# Nanobody binding to a zincin-like toxin domain

The target is a zincin-like metallopeptidase toxin domain-containing protein from Enterobacterales.

Target sequence: PKISSLMDYIGDGRRVSGHTGFLDGVRLSRSQINNIAKEMEKLGIKVIRKADKYLPPNARAAFDYGLRNIYLRKNATLYEVYHEVIHAKQFAKIGREAYEALGRLSREEHVLNEILKSKNLFNEAEIAHAIKYVEGLREKFMMGLIN

Starting nanobody, numbered sequentially: QVQLVESGGGLVQPGGSLRLSCAASGFTFSSGRGYHLGWFRQAPGQGLEAVAAIFSITGGTYYADSVKGRFTISRDNSKNTLYLQMNSLRAEDTAVYYCAAYRLAPGGGGKYQIYWGQGTLVTVSS

In silico complex, binder last:
């Protein structure tokens, strides 16, 4: 499988091993992921499971909008999957040109907004991570503007 | 055509306060078009420094460490105006302050489109 340079991803790259999901999140069953994959196929988006070897080390999951693929690791949590599904739905709704034009920060701000609307689906560590992840992107963005 | 016009600068003693305003036209803060808003400053002989920003969609904020706790960025969407409340001012806050609006340029190959105001001078001196 190929990847493209046109990826949005969630990460701090924190390694997960054994039986726990990322940030102690609810891990999705094979059946749950299959159902999500069917919904994504209606949008022309493919879900690639067990994509650990294809993902950059710093990414927990990714949406490749160049190839229209969602990449999930083994033992993906609802939090990780939801993040990429939000990206995919935004892409499908507004199209590639508009999606690219938003820029990475705006696309991640949208995901954060949707996660905060659905706080009841996630534990405190997941919500804190979502906020801190975007805070980091904001800081990097501001530093990049003034070099 | 996007325009940003700052006001509220002036001379103030250390420990004092000022509120800067930035009136925007040519776009609306509430449009959801991905514009992020910010205040930048440039002290005499220094490079440009990011001071504070407010981000589209979430309304999340950023503050430079040097101003955190003393400055507050805010906006009034009904007036299409961005504010910077500056409290506990220090001599090192002396600078020209610029309002900015920025987003990724449509079809621009990954470059950011940045609109700047004319700047407003803040002098903190006893």
């Amino acid at each position: 499988p190929k990847i493209s340079s046109l990826m949005d991803y969630i990460g701090d790259g924190r390694r997960v091993s054994g039986h726990t999901g990322f940030l102690d999140g609810v891990r999705l069953s094979r059946s749950q992921i299959n159902n999500i994959a069917k919904e994504m196929e209606k949008l022309g988006i493919k879900v690639i499971r067990k994509a650990d070897k294809y993902l950059p080390p710093n990414a927990r999951a990714a949406f490749d909008y160049g190839l229209r693929n969602i990449y999930l690791r083994k033992n993906a949590t609802l939090y990780e999957v939801y993040h990429e599904v939000i990206h995919a739905k935004q892409f499908a709704k507004i199209g590639r040109e508009a999606y690219e034009a938003l820029g990475r920060l705006s696309r991640e701000e949208h995901v954060l907004n949707e996660i905060l609307k659905s706080k009841n689906l996630f534990n405190e560590a997941e919500i804190a991570h979502a906020i801190k992840y975007v805070e980091g992107l904001r800081e990097k963005f501001m530093m990049g503007l003034i070099n | 055509q996007v325009q940003l016009v700052e006001s509220g600068g002036g001379l103030v003693q250390p420990g004092g306060s000022l509120r800067l305003s930035c009136a925007a036209s040519g776009f609306t803060f509430s449009s959801g078009r991905g514009y992020h808003l910010g205040w930048f400053r440039q002290a005499p002989g220094q490079g440009l420094e990011a001071v504070a920003a407010i981000f589209s969609i979430t309304g999340g904020t950023y503050y430079a460490d040097s101003v955190k706790g003393r400055f507050t960025i805010s906006r009034d969407n009904s007036k299409n105006t961005l504010y910077l409340q500056m409290n506990s001012l220090r001599a090192e806050d002396t600078a020209v302050y610029y309002c900015a609006a920025y987003r990724l340029a449509p079809g621009g190959g990954g470059k950011y489109q940045i609109y700047w105001g004319q700047g407003t001078l803040v002098t903190v001196s006893s």

All structures and binding effects here are computed, not measured.

## The CDR3 loop

Binder Tyr102 rests against target Phe141, Met142 and Leu145. Is Tyr102→Glu expected to increase affinity?

No; a large decrease is expected, and no reliable binding pose emerges. A charged carboxylate probably suits this hydrophobic patch poorly.

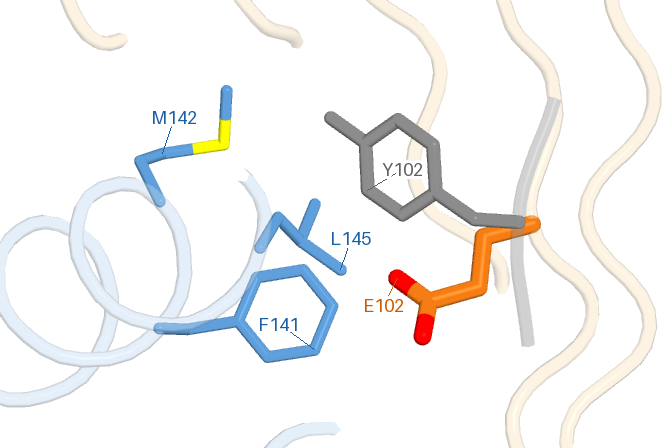
Tyr102→Glu overlaid on the earlier pose, with the old side chain gray, the new orange, and target Phe141, Met142 and Leu145 blue. Dashes in these pictures mark polar contacts in a single prediction; some don't hold up in repeat predictions, and the text doesn't count them.

Binder Gly110 makes no consistent target contact. How does Gly110→Glu rate for affinity: positive, negative or null?

Positive, the prediction says, and this candidate becomes the working design. Glu110 also lacks a consistent contact, although binder His36 now packs against target Ser106. The contacts do not clearly explain the gain.

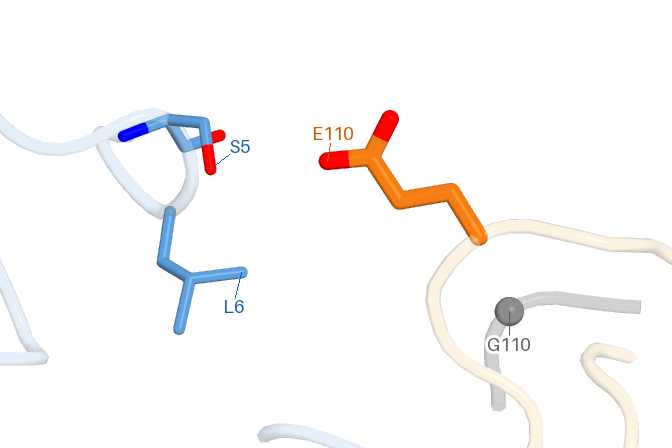
Gly110→Glu, with target Ser5 and Leu6.

Binder Leu104 lies against target Ala101, Leu102 and Gly103. What's the verdict on Leu104→Lys?

Unfavourable, with much weaker predicted binding. No dependable pose is available to show why, and the working design keeps leucine.

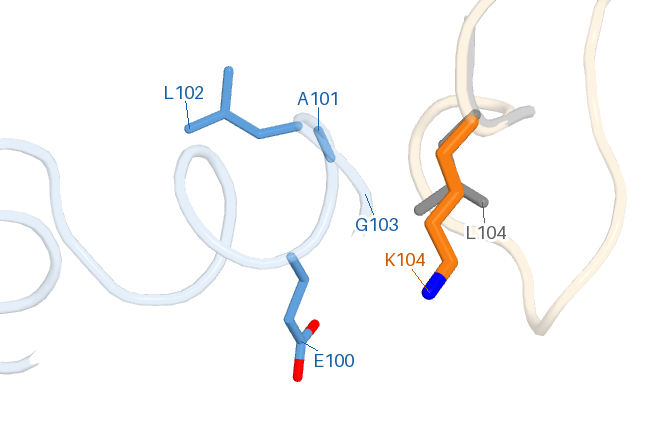
Leu104→Lys overlaid on the earlier pose, with target Glu100 through Gly103.

## The CDR2 and CDR3 contacts

Binder Phe55 touches target Leu105, Glu109, Arg138, Phe141 and Met142, while binder Thr58 hydrogen-bonds to target Glu109 and Arg138. Does Phe55→Tyr + Thr58→His weaken or strengthen binding?

It greatly weakens predicted binding and leaves the pose uncertain. The added hydroxyl may fit poorly, or histidine may disrupt threonine's hydrogen bonds; this candidate cannot separate the two.

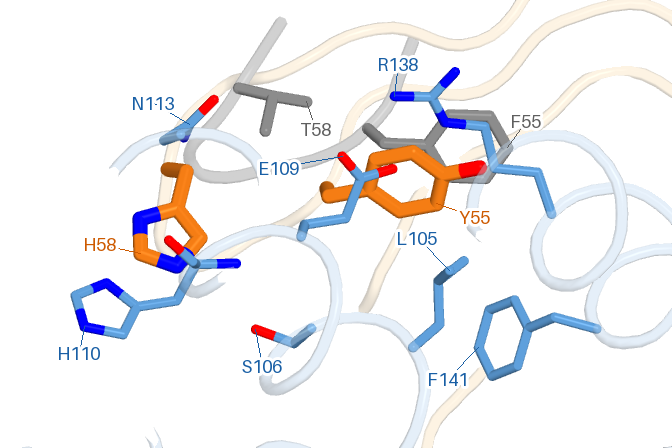
Phe55→Tyr + Thr58→His, with target Leu105, Glu109, Asn113, Arg138 and Phe141.

In the working design, Tyr102 meets target Phe141 and Leu145, and Leu104 meets target Ala101 through Gly103. Is the effect of Tyr102→Ile + Leu104→Phe on affinity positive, negative or null?

The computed effect is positive, and both mutations are carried forward. The new side chains keep the same partners, which suggests a better hydrophobic fit, though this comparison credits neither alone.

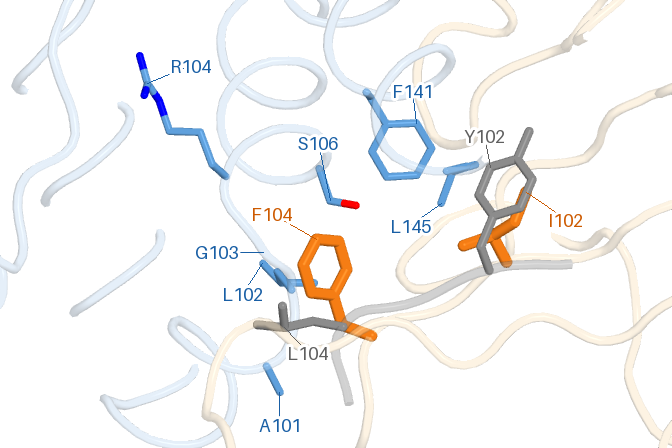
Tyr102→Ile + Leu104→Phe, with target Ala101, Leu102, Gly103, Phe141 and Leu145.

Binder Phe104 now covers target Ala101, Leu102 and Gly103. Is Phe104→Lys expected to increase affinity?

Yes, an increase is expected, and Lys104 joins the working design. It keeps those contacts and reaches target Glu100, whose opposite charge may help. Binder Glu110 now meets target Gly103 and Arg104, hydrogen-bonding to the latter's backbone.

This candidate differs from the earlier Leu104→Lys candidate only in having Ile102 instead of Tyr102. Lysine's value therefore appears to depend on binder position 102.

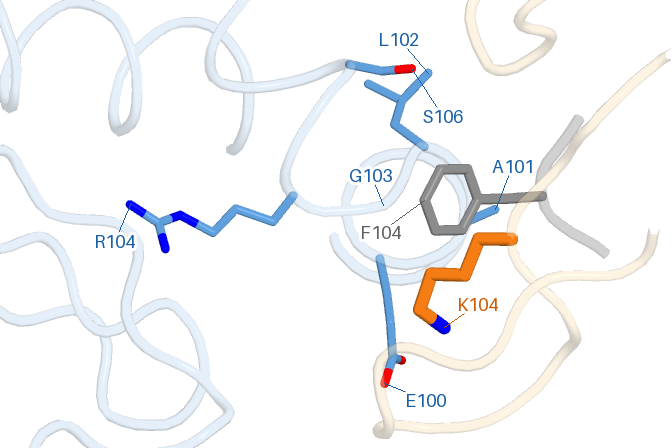
Phe104→Lys, with target Glu100 through Arg104.

Binder Ile57 touches target Glu109, His110 and Asn113. Binder Glu110, besides its backbone hydrogen bond, forms a salt bridge with target Arg107. How does Ile57→Thr + Glu110→Asp rate for affinity?

Strongly negative in the prediction, with no trustworthy pose. Threonine offers less nonpolar surface and aspartate has a shorter reach, so either could be responsible.

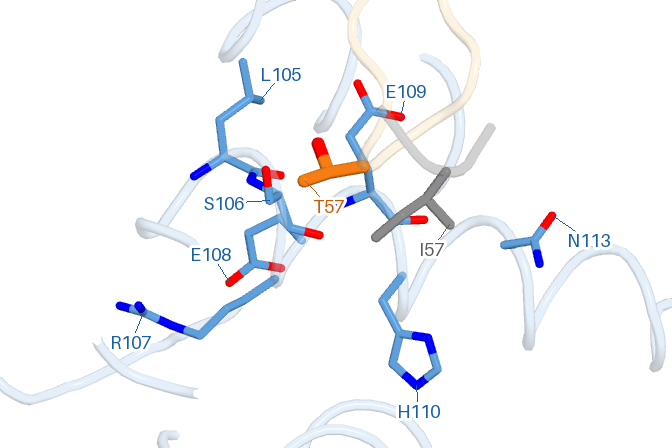
Ile57→Thr overlaid on the earlier pose, with target Glu109, His110 and Asn113.

Binder Phe55 sits among target Leu105, Arg138, Phe141 and Met142, while binder Gly60 only grazes that arginine. What's the verdict on Phe55→Leu + Gly60→Glu?

Unfavourable: modelled binding is far weaker and the pose unresolved. Leucine may underfill the ring's space, or the loop may need glycine's flexibility.

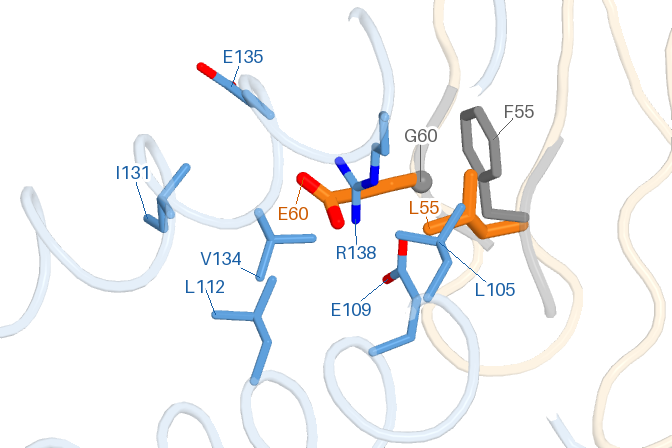
Phe55→Leu + Gly60→Glu overlaid on the earlier pose, with target Leu105, Glu109, Glu135 and Arg138.

## CDR1 and its neighbouring loops

Binder Gly34 brushes target Leu102 and Ser106, and binder Ile102 contacts target Phe141 and Leu145. Does Gly34→Asn + Ile102→Phe weaken or strengthen binding?

It weakens predicted binding sharply. Asn34 still makes only glancing contact, while Phe102 adds target Met142. Elsewhere, packing is lost between binder His36 and target Ser106, and between binder Glu110 and target Arg104. Either larger side chain might nudge the loops out of place, outweighing the added contact.

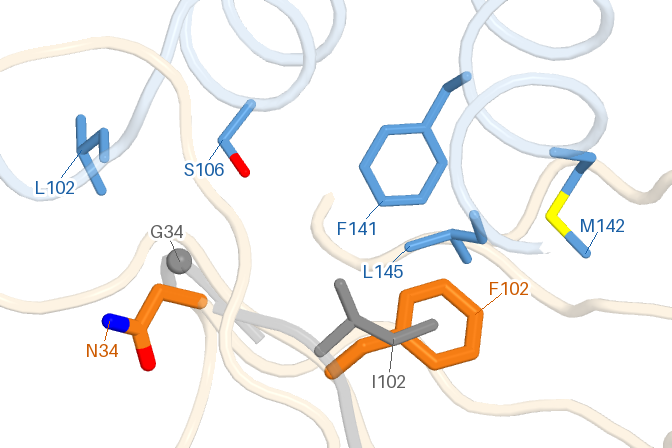
Gly34→Asn + Ile102→Phe, with target Leu102, Ser106, Phe141, Met142 and Leu145.

Binder Phe55 spans two helical stretches of the target, touching Leu105 and Glu109 on one and Arg138, Phe141 and Met142 on the other. Is the effect of Phe55→Tyr alone positive, negative or null?

Negative, with a large drop in computed affinity. The binder takes a different pose, in which Tyr55 hydrogen-bonds to the backbone of target Phe141 and lies against target Met142, Met143 and Gly144. The original site apparently cannot accommodate even an added hydroxyl.

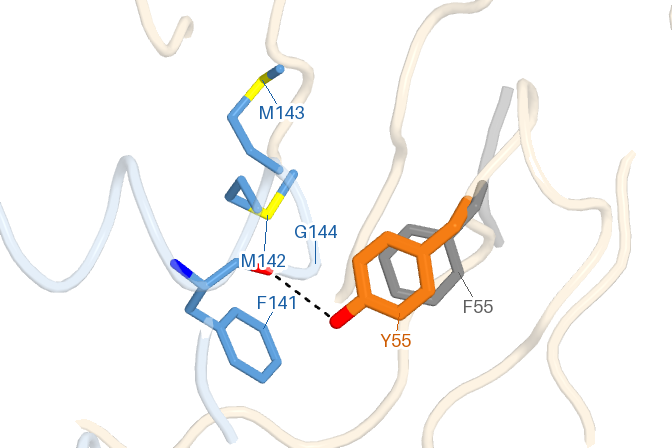
Phe55→Tyr, with the old binder overlaid on the new pose beside target Phe141 through Gly144.

Binder His36 sits against target Leu105, Ser106 and Phe141 and hydrogen-bonds to the serine. Is His36→Phe expected to increase affinity?

No; a steep decrease is expected, without a convincing pose. Phenylalanine keeps a flat ring but cannot make that hydrogen bond, which probably matters here.

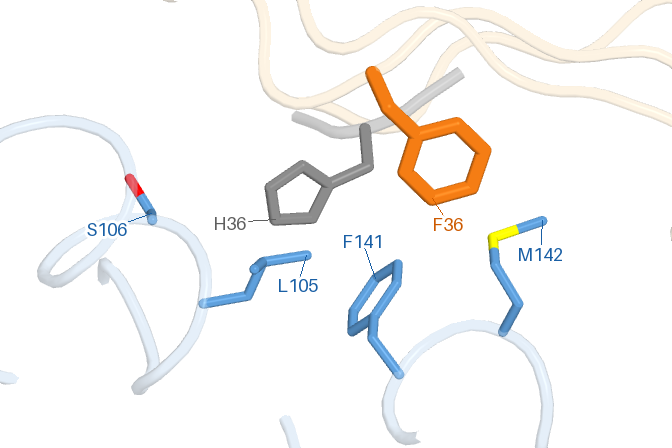
His36→Phe, with target Leu105, Ser106, Phe141 and Met142.

Binder His36 and Ser56 both hydrogen-bond to target Ser106. How does His36→Leu + Ser56→Asp rate for affinity?

It is predicted to be strongly negative. Leu36 retains only target Phe141, and Asp56 has no lasting contact. Binder Tyr35 picks up target Leu105 and Ser106, but binder Phe55 and Ile102 lose target Phe141, and binder Ile57 loses target His110. Removing both original hydrogen bonds plausibly loosens the surrounding packing, though each mutation's share is unknown.

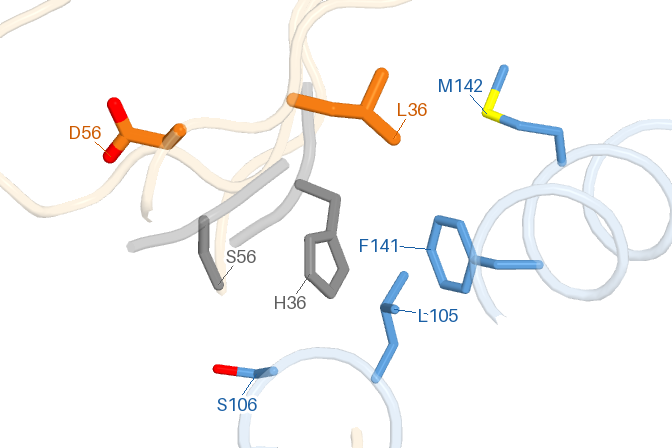
His36→Leu + Ser56→Asp, with target Leu105, Ser106, Phe141 and Met142.

## The rim and the hydrophobic centre

Binder Lys104 lies along target Glu100 through Gly103. What's the verdict on Lys104→Thr?

Unfavourable, with weaker predicted binding. Thr104 hydrogen-bonds to the backbone of target Ala101 and Leu102, and other binder residues gain packing on target Met142, Leu145 and Ile146. However, the contact with target Glu100 disappears, and binder Glu110 lets go of target Gly103 and Arg104. Lysine's reach and charge seem more valuable in this background, and it stays.

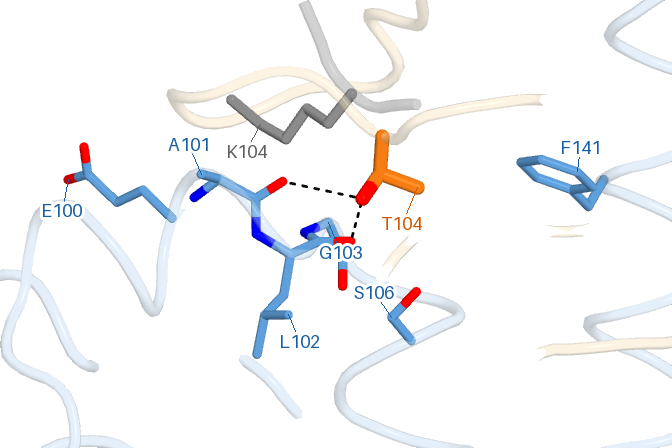
Lys104→Thr, with target Glu100 through Gly103.

Binder Phe55 still contacts target Leu105, Glu109, Arg138, Phe141 and Met142. Does Phe55→Gln weaken or strengthen binding?

It greatly weakens modelled binding, and the binder cannot be placed reliably. A flexible polar amide is probably a poor substitute for the ring's broad nonpolar face.

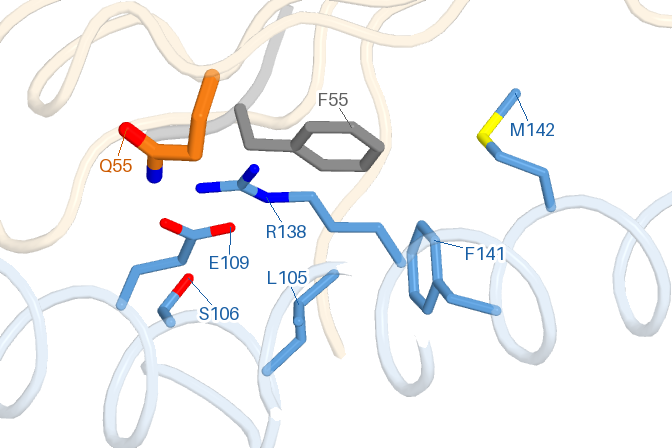
Phe55→Gln overlaid on the earlier pose, with target Leu105, Glu109, Arg138, Phe141 and Met142.

With binder Phe55 making those same contacts, is the effect of Phe55→Thr on affinity positive, negative or null?

Negative, by a wide predicted margin, and again the pose is uncertain. Threonine is likely too short and polar to bridge the two helical stretches.

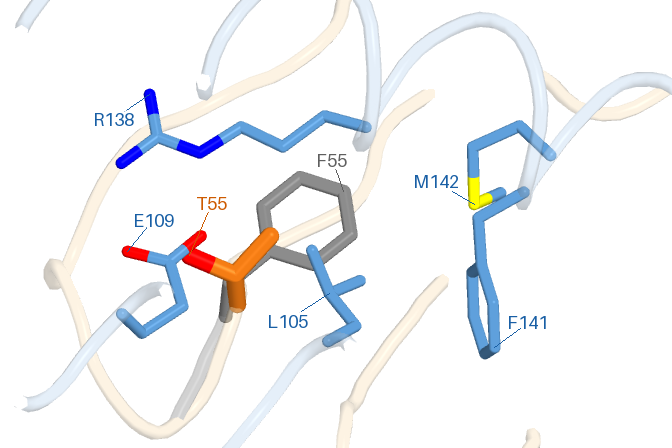
Phe55→Thr overlaid on the earlier pose, with target Leu105, Glu109, Arg138, Phe141 and Met142.

## The whole interface

The best design carries Tyr102→Ile + Leu104→Lys + Gly110→Glu. It is predicted to bind far better than the start, with a confidently modelled interface.

Its sequence: QVQLVESGGGLVQPGGSLRLSCAASGFTFSSGRGYHLGWFRQAPGQGLEAVAAIFSITGGTYYADSVKGRFTISRDNSKNTLYLQMNSLRAEDTAVYYCAAIRKAPGGGEKYQIYWGQGTLVTVSS

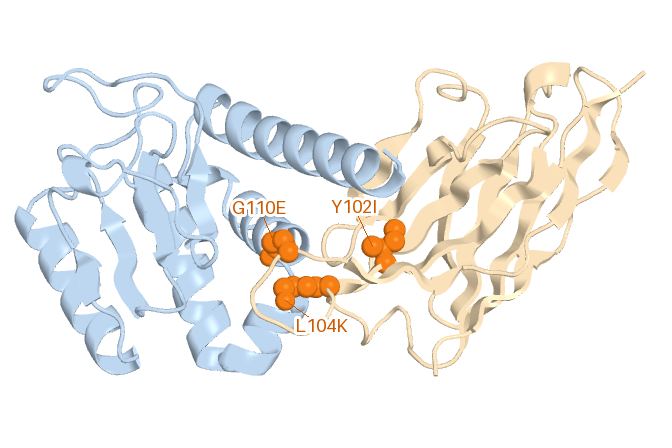
The final complex, with the target pale blue, the binder pale orange and side chains that differ from the start as orange spheres.

The predictions favour a closely fitted hydrophobic centre: binder Phe55 against target Leu105, Phe141 and Met142, and binder Ile102 against target Phe141 and Leu145. Around it, they favour keeping binder His36 and Ser56 hydrogen-bonded to target Ser106, binder Thr58 bonded to target Glu109 and Arg138, and binder Ile57 packed against target His110. Positions 56 to 58 change only in paired mutations, so their individual importance is less certain.

At the rim, the predictions favour long, charged side chains: binder Lys104 near target Glu100, provided Ile102 accompanies it, and binder Glu110 beside target Arg104 and Arg107. They disfavour polar replacements for binder Phe55, even tyrosine, along with glutamate at 102, threonine at 104, and the loss of hydrogen bonding at 36.